Client: How does a small protein grip a site where exposed valines, prolines and a methionine lie among charged side chains and backbone groups that need hydrogen bonds? My target is the biotin carboxyl carrier protein of acetyl-CoA carboxylase from Micromonosporaceae, and my starting design is a 63-residue minibinder with four helices.

Target sequence: MPDDAVLAGLRRHARDLVAELAGPVRRVRLSSGQAALEVEWHGTVERTSVPPAPRAEPAPQGGETDRAVVRSPVVGTFYRAPEPGAAPFVAVGDLVRAGQVVGIVEAMKLMNEVTADRAGRVTAVLADDAAPVEYDQPLVALEPA

Starting design: GNEELLEAMARAESFEEFLDLMEEYALREQGISEEGFRKYRRYAEENRDETLEMFERFRRERQ

Predicted complex (target, then binder):
Amino acid sequence: MPDDAVLAGLRRHARDLVAELAGPVRRVRLSSGQAALEVEWHGTVERTSVPPAPRAEPAPQGGETDRAVVRSPVVGTFYRAPEPGAAPFVAVGDLVRAGQVVGIVEAMKLMNEVTADRAGRVTAVLADDAAPVEYDQPLVALEPA
Amino acid sequence: GNEELLEAMARAESFEEFLDLMEEYALREQGISEEGFRKYRRYAEENRDETLEMFERFRRERQ
Repeated sequence: MPDDAVLAGLRRHARDLVAELAGPVRRVRLSSGQAALEVEWHGTVERTSVPPAPRAEPAPQGGETDRAVVRSPVVGTFYRAPEPGAAPFVAVGDLVRAGQVVGIVEAMKLMNEVTADRAGRVTAVLADDAAPVEYDQPLVALEPA
Repeated sequence: GNEELLEAMARAESFEEFLDLMEEYALREQGISEEGFRKYRRYAEENRDETLEMFERFRRERQ
């Protein structure tokens, strides 16, 4: 009995906190994880108004224009199209939606779709077709549209 | 690619063995640096469930 009521309350709280934290939390990047779970795990709920360590700003990060950079989820070979000879998934100047496939990284013969995590316009394709790419290597640059 | 490495990866008996062989494939066949793979290894170790799912998918698709 109490467990069910507590869980229901926690779920409602988590939803409210996610709504509030979306603004003040820096971007939490989970490839396909549950951002809500991670945010709750961070305990950002109370640290409250007293971050005792407003440290010196790191170098110029978090650019003013928050460019979304779609990065490789694994080491492998980057492909711009679903198969040889096909049209590329995206080209510079294209508008993309969140979740839209922008490329493939093939690792060990497995095709891993690379998706945009937000809507935007493609400003550059940063890796060559059929070229090796490393984990977390920038593949496609987007700007807010 | 290198079929012997792919077969060895399919026979891997541990998470670490799979990653070691995957590294060899990346270095030898895909031109990835040791440092570049080290970043992935750290990620994979922190996200074992995701990595094990990829391993299982790899084995399934090779049968």

Consultant: The effects I describe come from a structural model, so structures and outcomes alike are plausible predictions, not measurements. At the start, the binder's Leu6, Met9, Phe18, Met22, Tyr25, Met54 and Phe58 surround target Met108. Helix 3 lies against target Val74, Val75 and Tyr135, while binder Gln30 and Arg57 supply hydrogen bonds. We compare each mutant with the working design, meaning the best one so far.

Client: What does asparagine in place of Gly36 do?

Consultant: This helix 3 glycine only grazes target Val75 and Glu134. The change is predicted to impair binding. The mutant has no reliable placement on the target, so I can only suggest that a side chain fits poorly here.

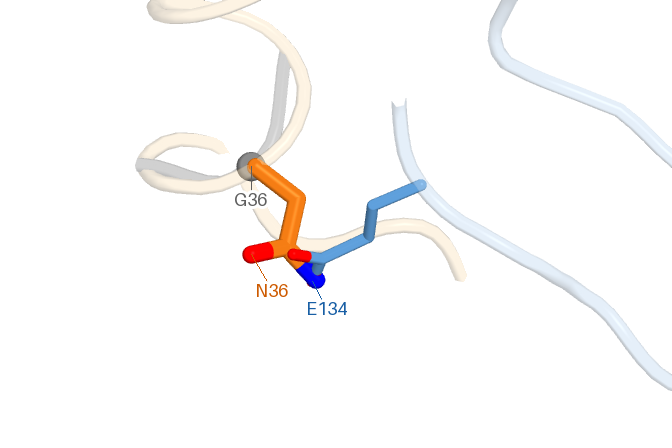
Asparagine in place of Gly36, overlaid on the earlier pose near target Glu134, with the old residue gray, the new one orange and target residues blue. Here and below, any dashes link polar atoms that lie close in one sampled model; the text goes by what most predictions agree on, which may be fewer bonds.

Client: And glutamine in place of Glu50?

Consultant: Glu50, in helix 4, has no consistent contact with the target. Predicted binding is essentially unchanged. Glutamine finds no partner either, which may be why losing the charge matters little. We keep glutamate.

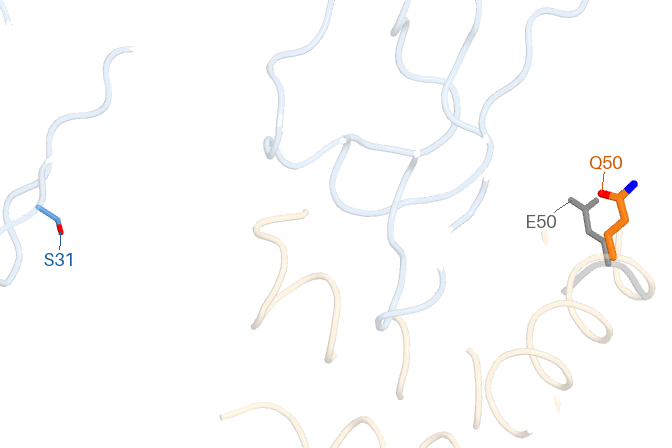
Glutamine in place of Glu50, with target Ser31.

Client: What about phenylalanine in place of Tyr25, with leucine in place of Ile32?

Consultant: Tyr25 in helix 2 rests on target Met108, and Ile32 in the following loop meets target Pro132 and Val133. Together the changes are predicted to impair binding, leaving the pose uncertain. Either the lost hydroxyl or the altered branching could be responsible.

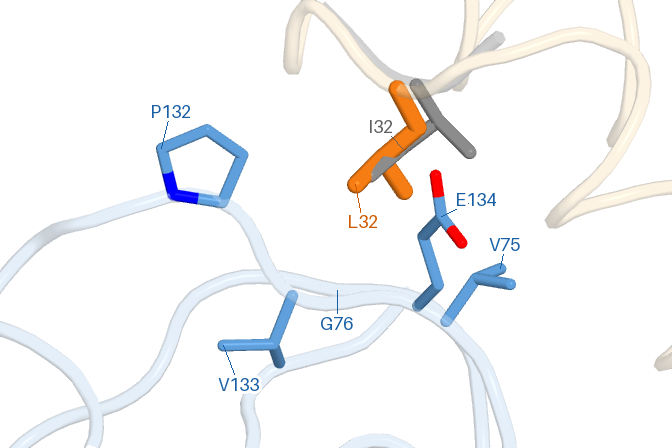
Leucine in place of Ile32, overlaid on the earlier pose, with target Val75, Gly76, Pro132, Val133 and Glu134.

Client: Suppose we put asparagine in place of Ser33 and alanine in place of Phe37.

Consultant: Ser33 in the loop brushes target Glu134, while Phe37 in helix 3 covers target Val75. This mutant is predicted to impair binding severely, and no dependable pose emerges. Alanine probably cannot cover the valine as a ring does, though the two changes are not separated.

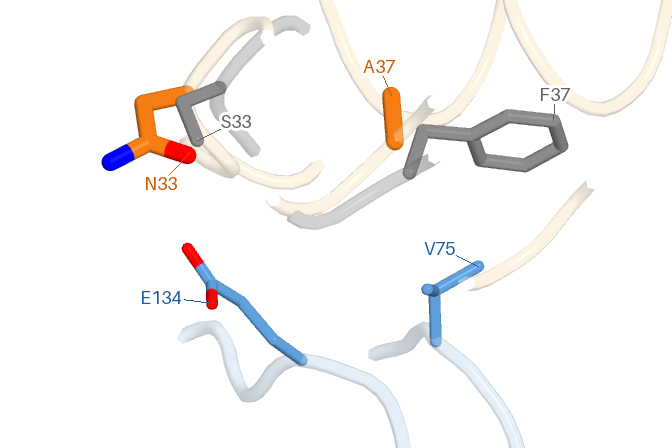
Asparagine in place of Ser33 and alanine in place of Phe37, overlaid on the earlier pose, with target Val75 and Glu134.

Client: How about isoleucine in place of Tyr40, plus tyrosine in place of Arg57?

Consultant: Tyr40 in helix 3 spans target Val74, Val75 and Tyr135. Arg57 in helix 4 lies along target Leu110 and hydrogen-bonds to the backbone of target Met111. A large impairment of binding is predicted, with no trustworthy pose. Isoleucine offers less reach, and tyrosine lacks arginine's flexible hydrogen-bonding arm, so either change might contribute.

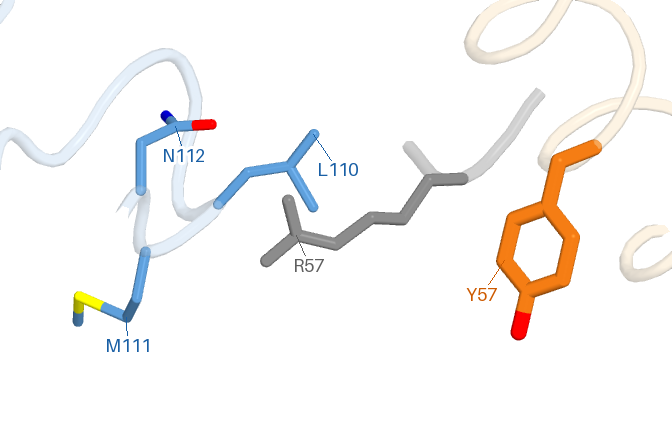
Tyrosine in place of Arg57, overlaid on the earlier pose, with target Leu110, Met111 and Asn112.

Client: What happens with lysine in place of Ile32?

Consultant: That is the loop residue against target Pro132 and Val133. Lysine is predicted to impair binding greatly. Its contacts cannot be assigned with confidence, but pressing a charge against this nonpolar patch would probably cost hydration with little in return.

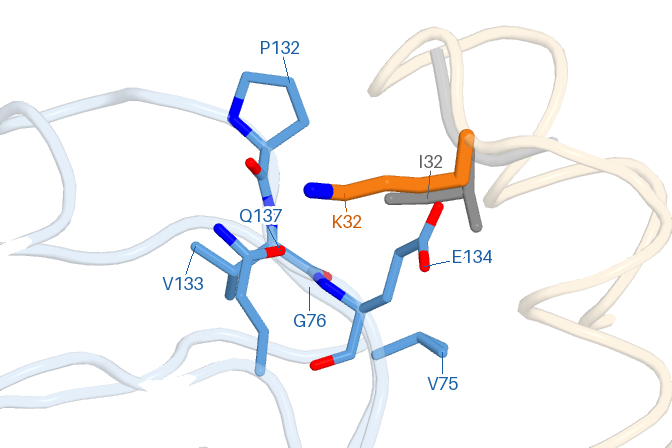
Lysine in place of Ile32, overlaid on the earlier pose, with target residues including Val75, Pro132 and Val133.

Client: And phenylalanine in place of Tyr43?

Consultant: Tyr43 in helix 3 leans on target Tyr135. Binding is predicted to stay about the same. Phenylalanine keeps that contact, suggesting that the hydroxyl is dispensable. The starting sequence remains the working design.

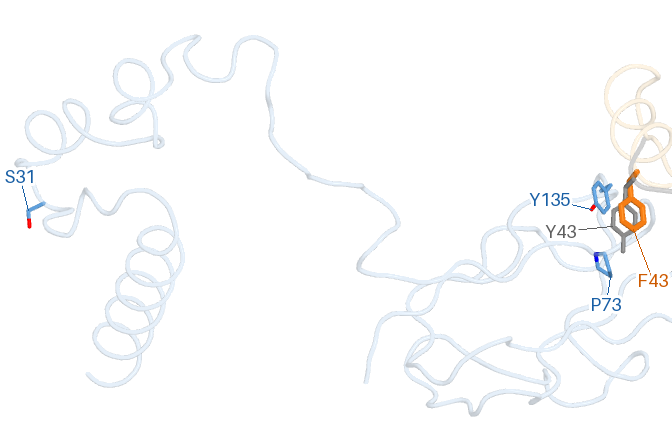
Phenylalanine in place of Tyr43, with target Ser31, Pro73 and Tyr135.

Client: What about phenylalanine in place of Met22?

Consultant: Met22 in helix 2 contacts just target Met108. The change is predicted to improve binding. Phe22 retains that contact and adds target Val74, Val75 and Ala107. Binder Ile32 also gains target Val75, while binder Gln30 stops touching target Gly76. The broad ring seems to bridge two nonpolar stretches of the target, and it enters the working design.

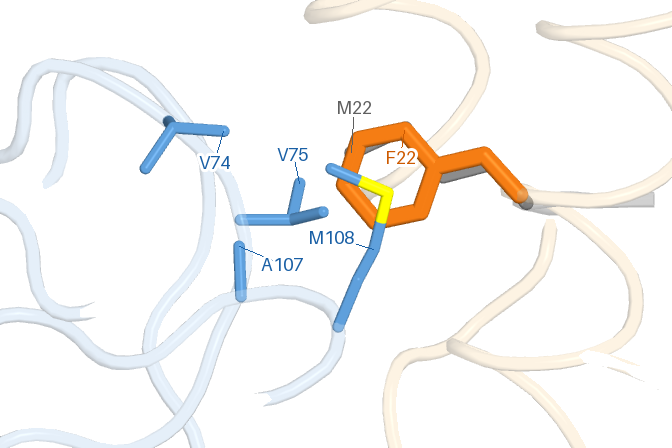
Phenylalanine in place of Met22, with target Val74, Val75, Ala107 and Met108.

Client: How does isoleucine in place of Tyr25 fare?

Consultant: Tyr25 forms part of the wall around target Met108. Replacing it is predicted to impair binding. Isoleucine makes no lasting target contact, although binder Gln30 regains target Gly76. The shorter side chain probably leaves the methionine less enclosed, so tyrosine stays.

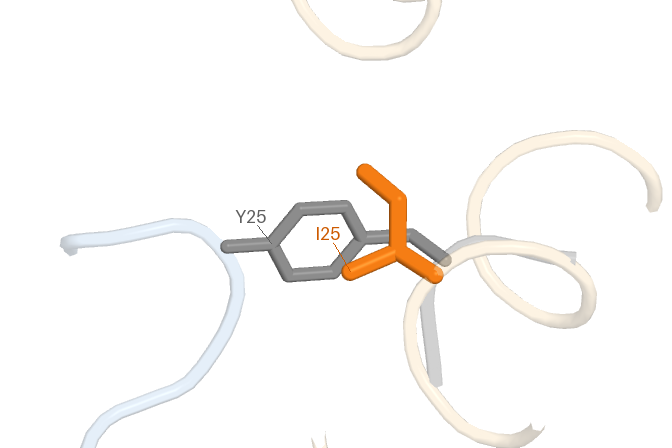
Isoleucine in place of Tyr25, with the earlier binder overlaid on the new pose.

Client: And tryptophan in place of Phe55?

Consultant: Phe55 in helix 4 has no regular partner on the target. Tryptophan is predicted to improve binding, and we carry it forward. It has no such partner either, so the contacts do not explain the gain. Altered packing within the binder is one possibility.

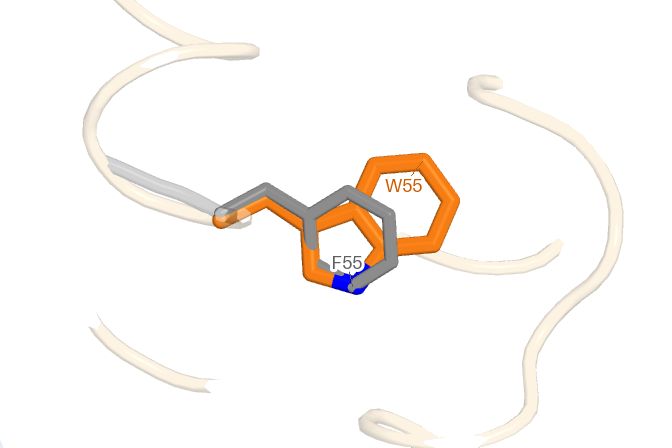
Tryptophan in place of the binder's Phe55.

Client: What of tyrosine in place of Phe22, together with leucine in place of Glu50?

Consultant: Phe22 touches target Val74, Val75, Ala107 and Met108, whereas Glu50 has no settled contact. The pair is predicted to impair binding sharply. Tyr22 hydrogen-bonds to the backbone of target Val75 but stops packing against both valines, and Leu50 finds no partner. Binder Gln30 gains target Gly76 but loses a hydrogen bond that the working design makes to the backbone of target Met108. Binder Lys39 also loses target Asp136. The hydroxyl may disturb a close fit, though this mutant alone cannot establish that.

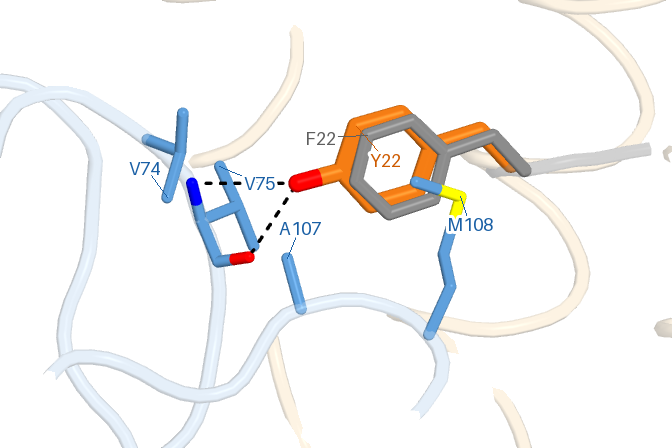
Tyrosine in place of Phe22, with target Val74, Val75, Ala107 and Met108.

Client: Suppose we have alanine in place of Glu46 and proline in place of Arg48.

Consultant: Neither Glu46 in helix 3 nor Arg48 in helix 4 steadily engages the target. The prediction is improved binding, so both changes join the working design. No new contacts account for it. Proline may steady the start of helix 4, but neither change can be credited alone.

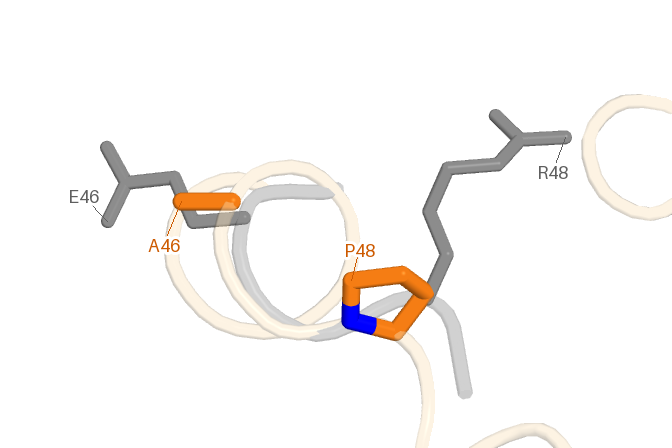
Alanine in place of Glu46 and proline in place of Arg48 on the binder.

Client: What about proline in place of Asp49, with leucine in place of Phe58?

Consultant: Both sit in helix 4, where Asp49 has no stable target contact and Phe58 presses on target Met108. These changes are predicted to impair binding substantially. Pro49 gains no contact, Leu58 only skims target Met108 and Leu110, and binder Glu61 loses target Leu110. Looser packing, a helix strained by consecutive prolines, or both could be the cause.

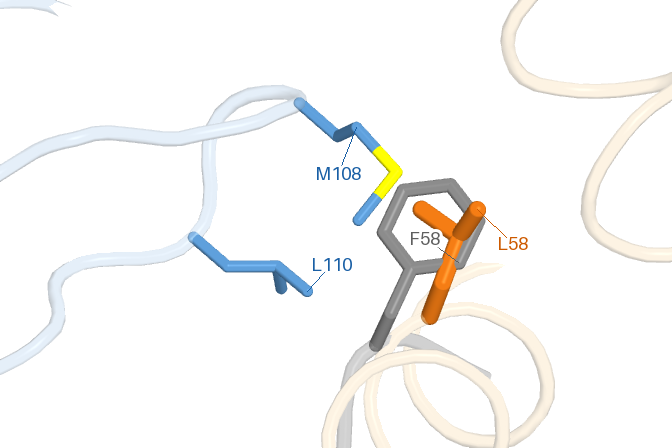
Leucine in place of Phe58, with target Met108 and Leu110.

Client: And threonine in place of Ser33, with phenylalanine in place of Glu50?

Consultant: In the working design, Ser33 hydrogen-bonds to target Glu134, and Glu50 still lacks a target partner. This combination is predicted to improve binding. Thr33 merely brushes the glutamate, but Phe50 settles against target Pro73 and Val74. The added nonpolar coverage plausibly outweighs the lost hydrogen bond, although the individual contributions are unknown. Both changes are kept.

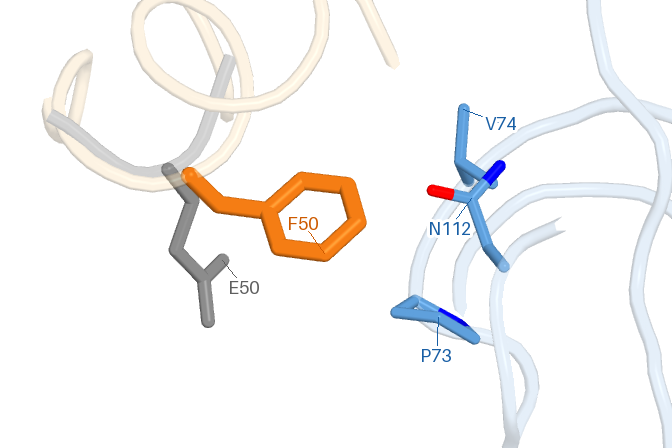
Phenylalanine in place of Glu50, with the earlier binder overlaid on the new pose beside target Pro73, Val74 and Asn112.

Client: How about asparagine in place of Phe37 and isoleucine in place of Tyr43?

Consultant: These helix 3 rings lie on target Val75 and Tyr135, respectively. Binding is predicted to be heavily impaired, and the mutant cannot be placed reliably. Removing both rings probably strips away much of this helix's packing surface, but I cannot say which matters more.

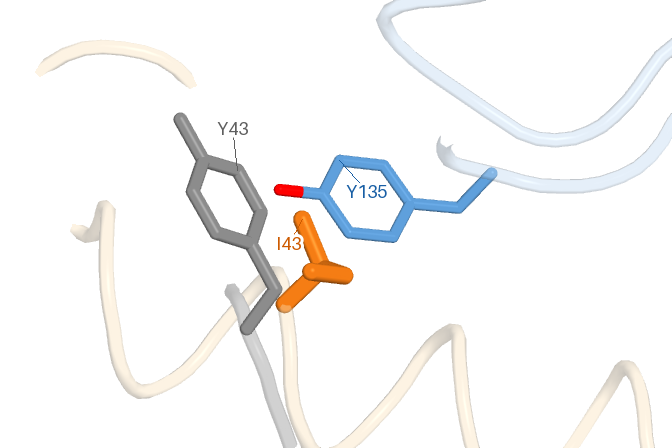
Isoleucine in place of Tyr43, overlaid on the earlier pose, with target Tyr135.

Client: What does leucine in place of Gln30 do?

Consultant: From the loop, Gln30 hydrogen-bonds to target Thr77 and to the backbone of target Glu106 and Met108. Leucine is predicted to impair binding severely. The binder shifts, and Leu30 simply rests on target Gly76. Its hydrocarbon side chain cannot make those bonds, which likely help hold the binder in position.

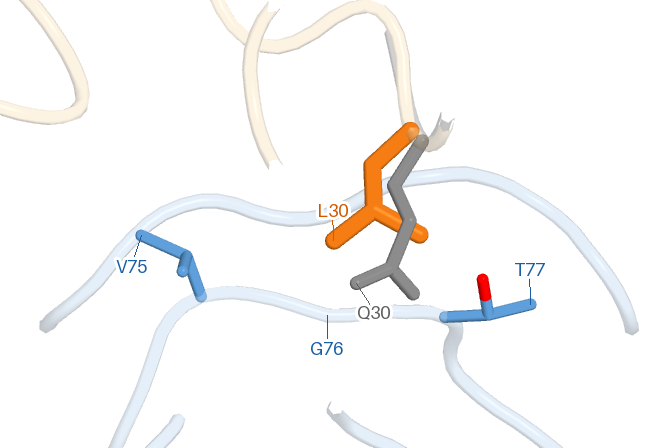
Leucine in place of Gln30, with the earlier binder overlaid on the new pose beside target Val75, Gly76 and Thr77.

Client: And tyrosine in place of Phe22 on its own?

Consultant: Phe22 still bridges target Val74, Val75, Ala107 and Met108. One added hydroxyl is predicted to impair binding greatly. Tyr22 hydrogen-bonds to the backbone of target Val75 but loses target Val74. The pose moves, and binder Gln30 again loses its bond to the backbone of target Met108. The new hydrogen bond apparently comes at the expense of a better arrangement.

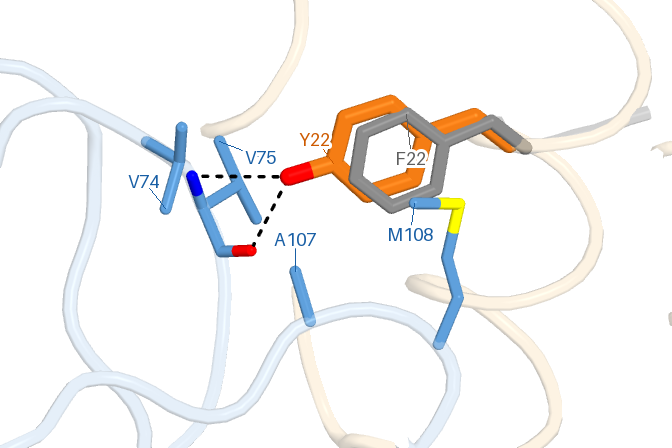
Tyrosine in place of Phe22, beside target Val74, Val75, Ala107 and Met108.

Client: What if tyrosine in place of Phe22 comes with glutamate in place of Phe50?

Consultant: Phe22 has those same four partners, and Phe50 covers target Pro73 and Val74. Here too, predicted binding is strongly impaired. Glu50 holds neither contact, and Tyr22 again bonds to the backbone of target Val75. Binder Gln30 gains target Gly76 but loses its bond to target Met108. That loss recurs in all three Tyr22 mutants, suggesting that the hydroxyl disrupts the site whichever of these residues occupies position 50.

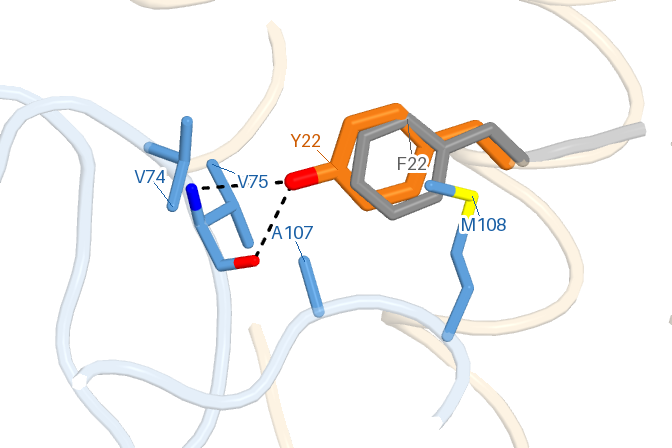
Tyrosine in place of Phe22, shown among target Val74, Val75, Ala107 and Met108.

Client: Which design comes out best overall?

Consultant: It is the working design carrying Phe22, Thr33, Ala46, Pro48, Phe50 and Trp55. Together these changes are predicted to improve binding greatly over the start, and the interface is modelled with confidence.

Final design: GNEELLEAMARAESFEEFLDLFEEYALREQGITEEGFRKYRRYAEANPDFTLEMWERFRRERQ

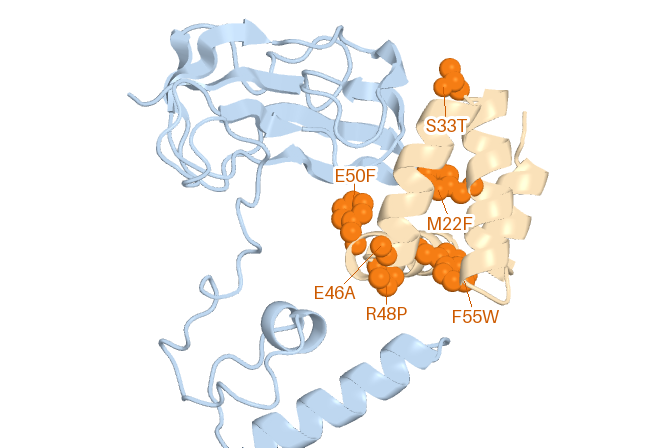
The whole final complex, with the target pale blue, the binder pale orange and the side chains that differ from the start as orange spheres.

Client: So what does this target want from a binder?

Consultant: The predictions favor a nonpolar pocket around target Met108, built from binder Leu6, Met9, Phe18, Phe22, Tyr25, Met54 and Phe58. Phenylalanine at 22 extends that pocket onto target Val74 and Val75. Binder Ile32, Phe37, Tyr40 and Phe50 continue the cover across this patch, and either tyrosine or phenylalanine at 43 suits target Tyr135. They also favor precisely placed polar groups: binder Gln30, and probably Arg57, which in the final design hydrogen-bonds to target Asn112 and the backbone of target Met111.

On the binder, the predictions argue against a hydroxyl on the ring at 22, isoleucine at 25, leucine at 30, lysine at 32 and asparagine at 36. They also favor keeping Arg57 and the rings at 37, 40, 50 and 58, though that evidence comes only from paired changes. Trp55 and the Ala46 and Pro48 pair appear useful without steady target contacts. Above all, the predictions favor broad aromatic coverage of the nonpolar surface that leaves the hydrogen bonds of binder Gln30 intact.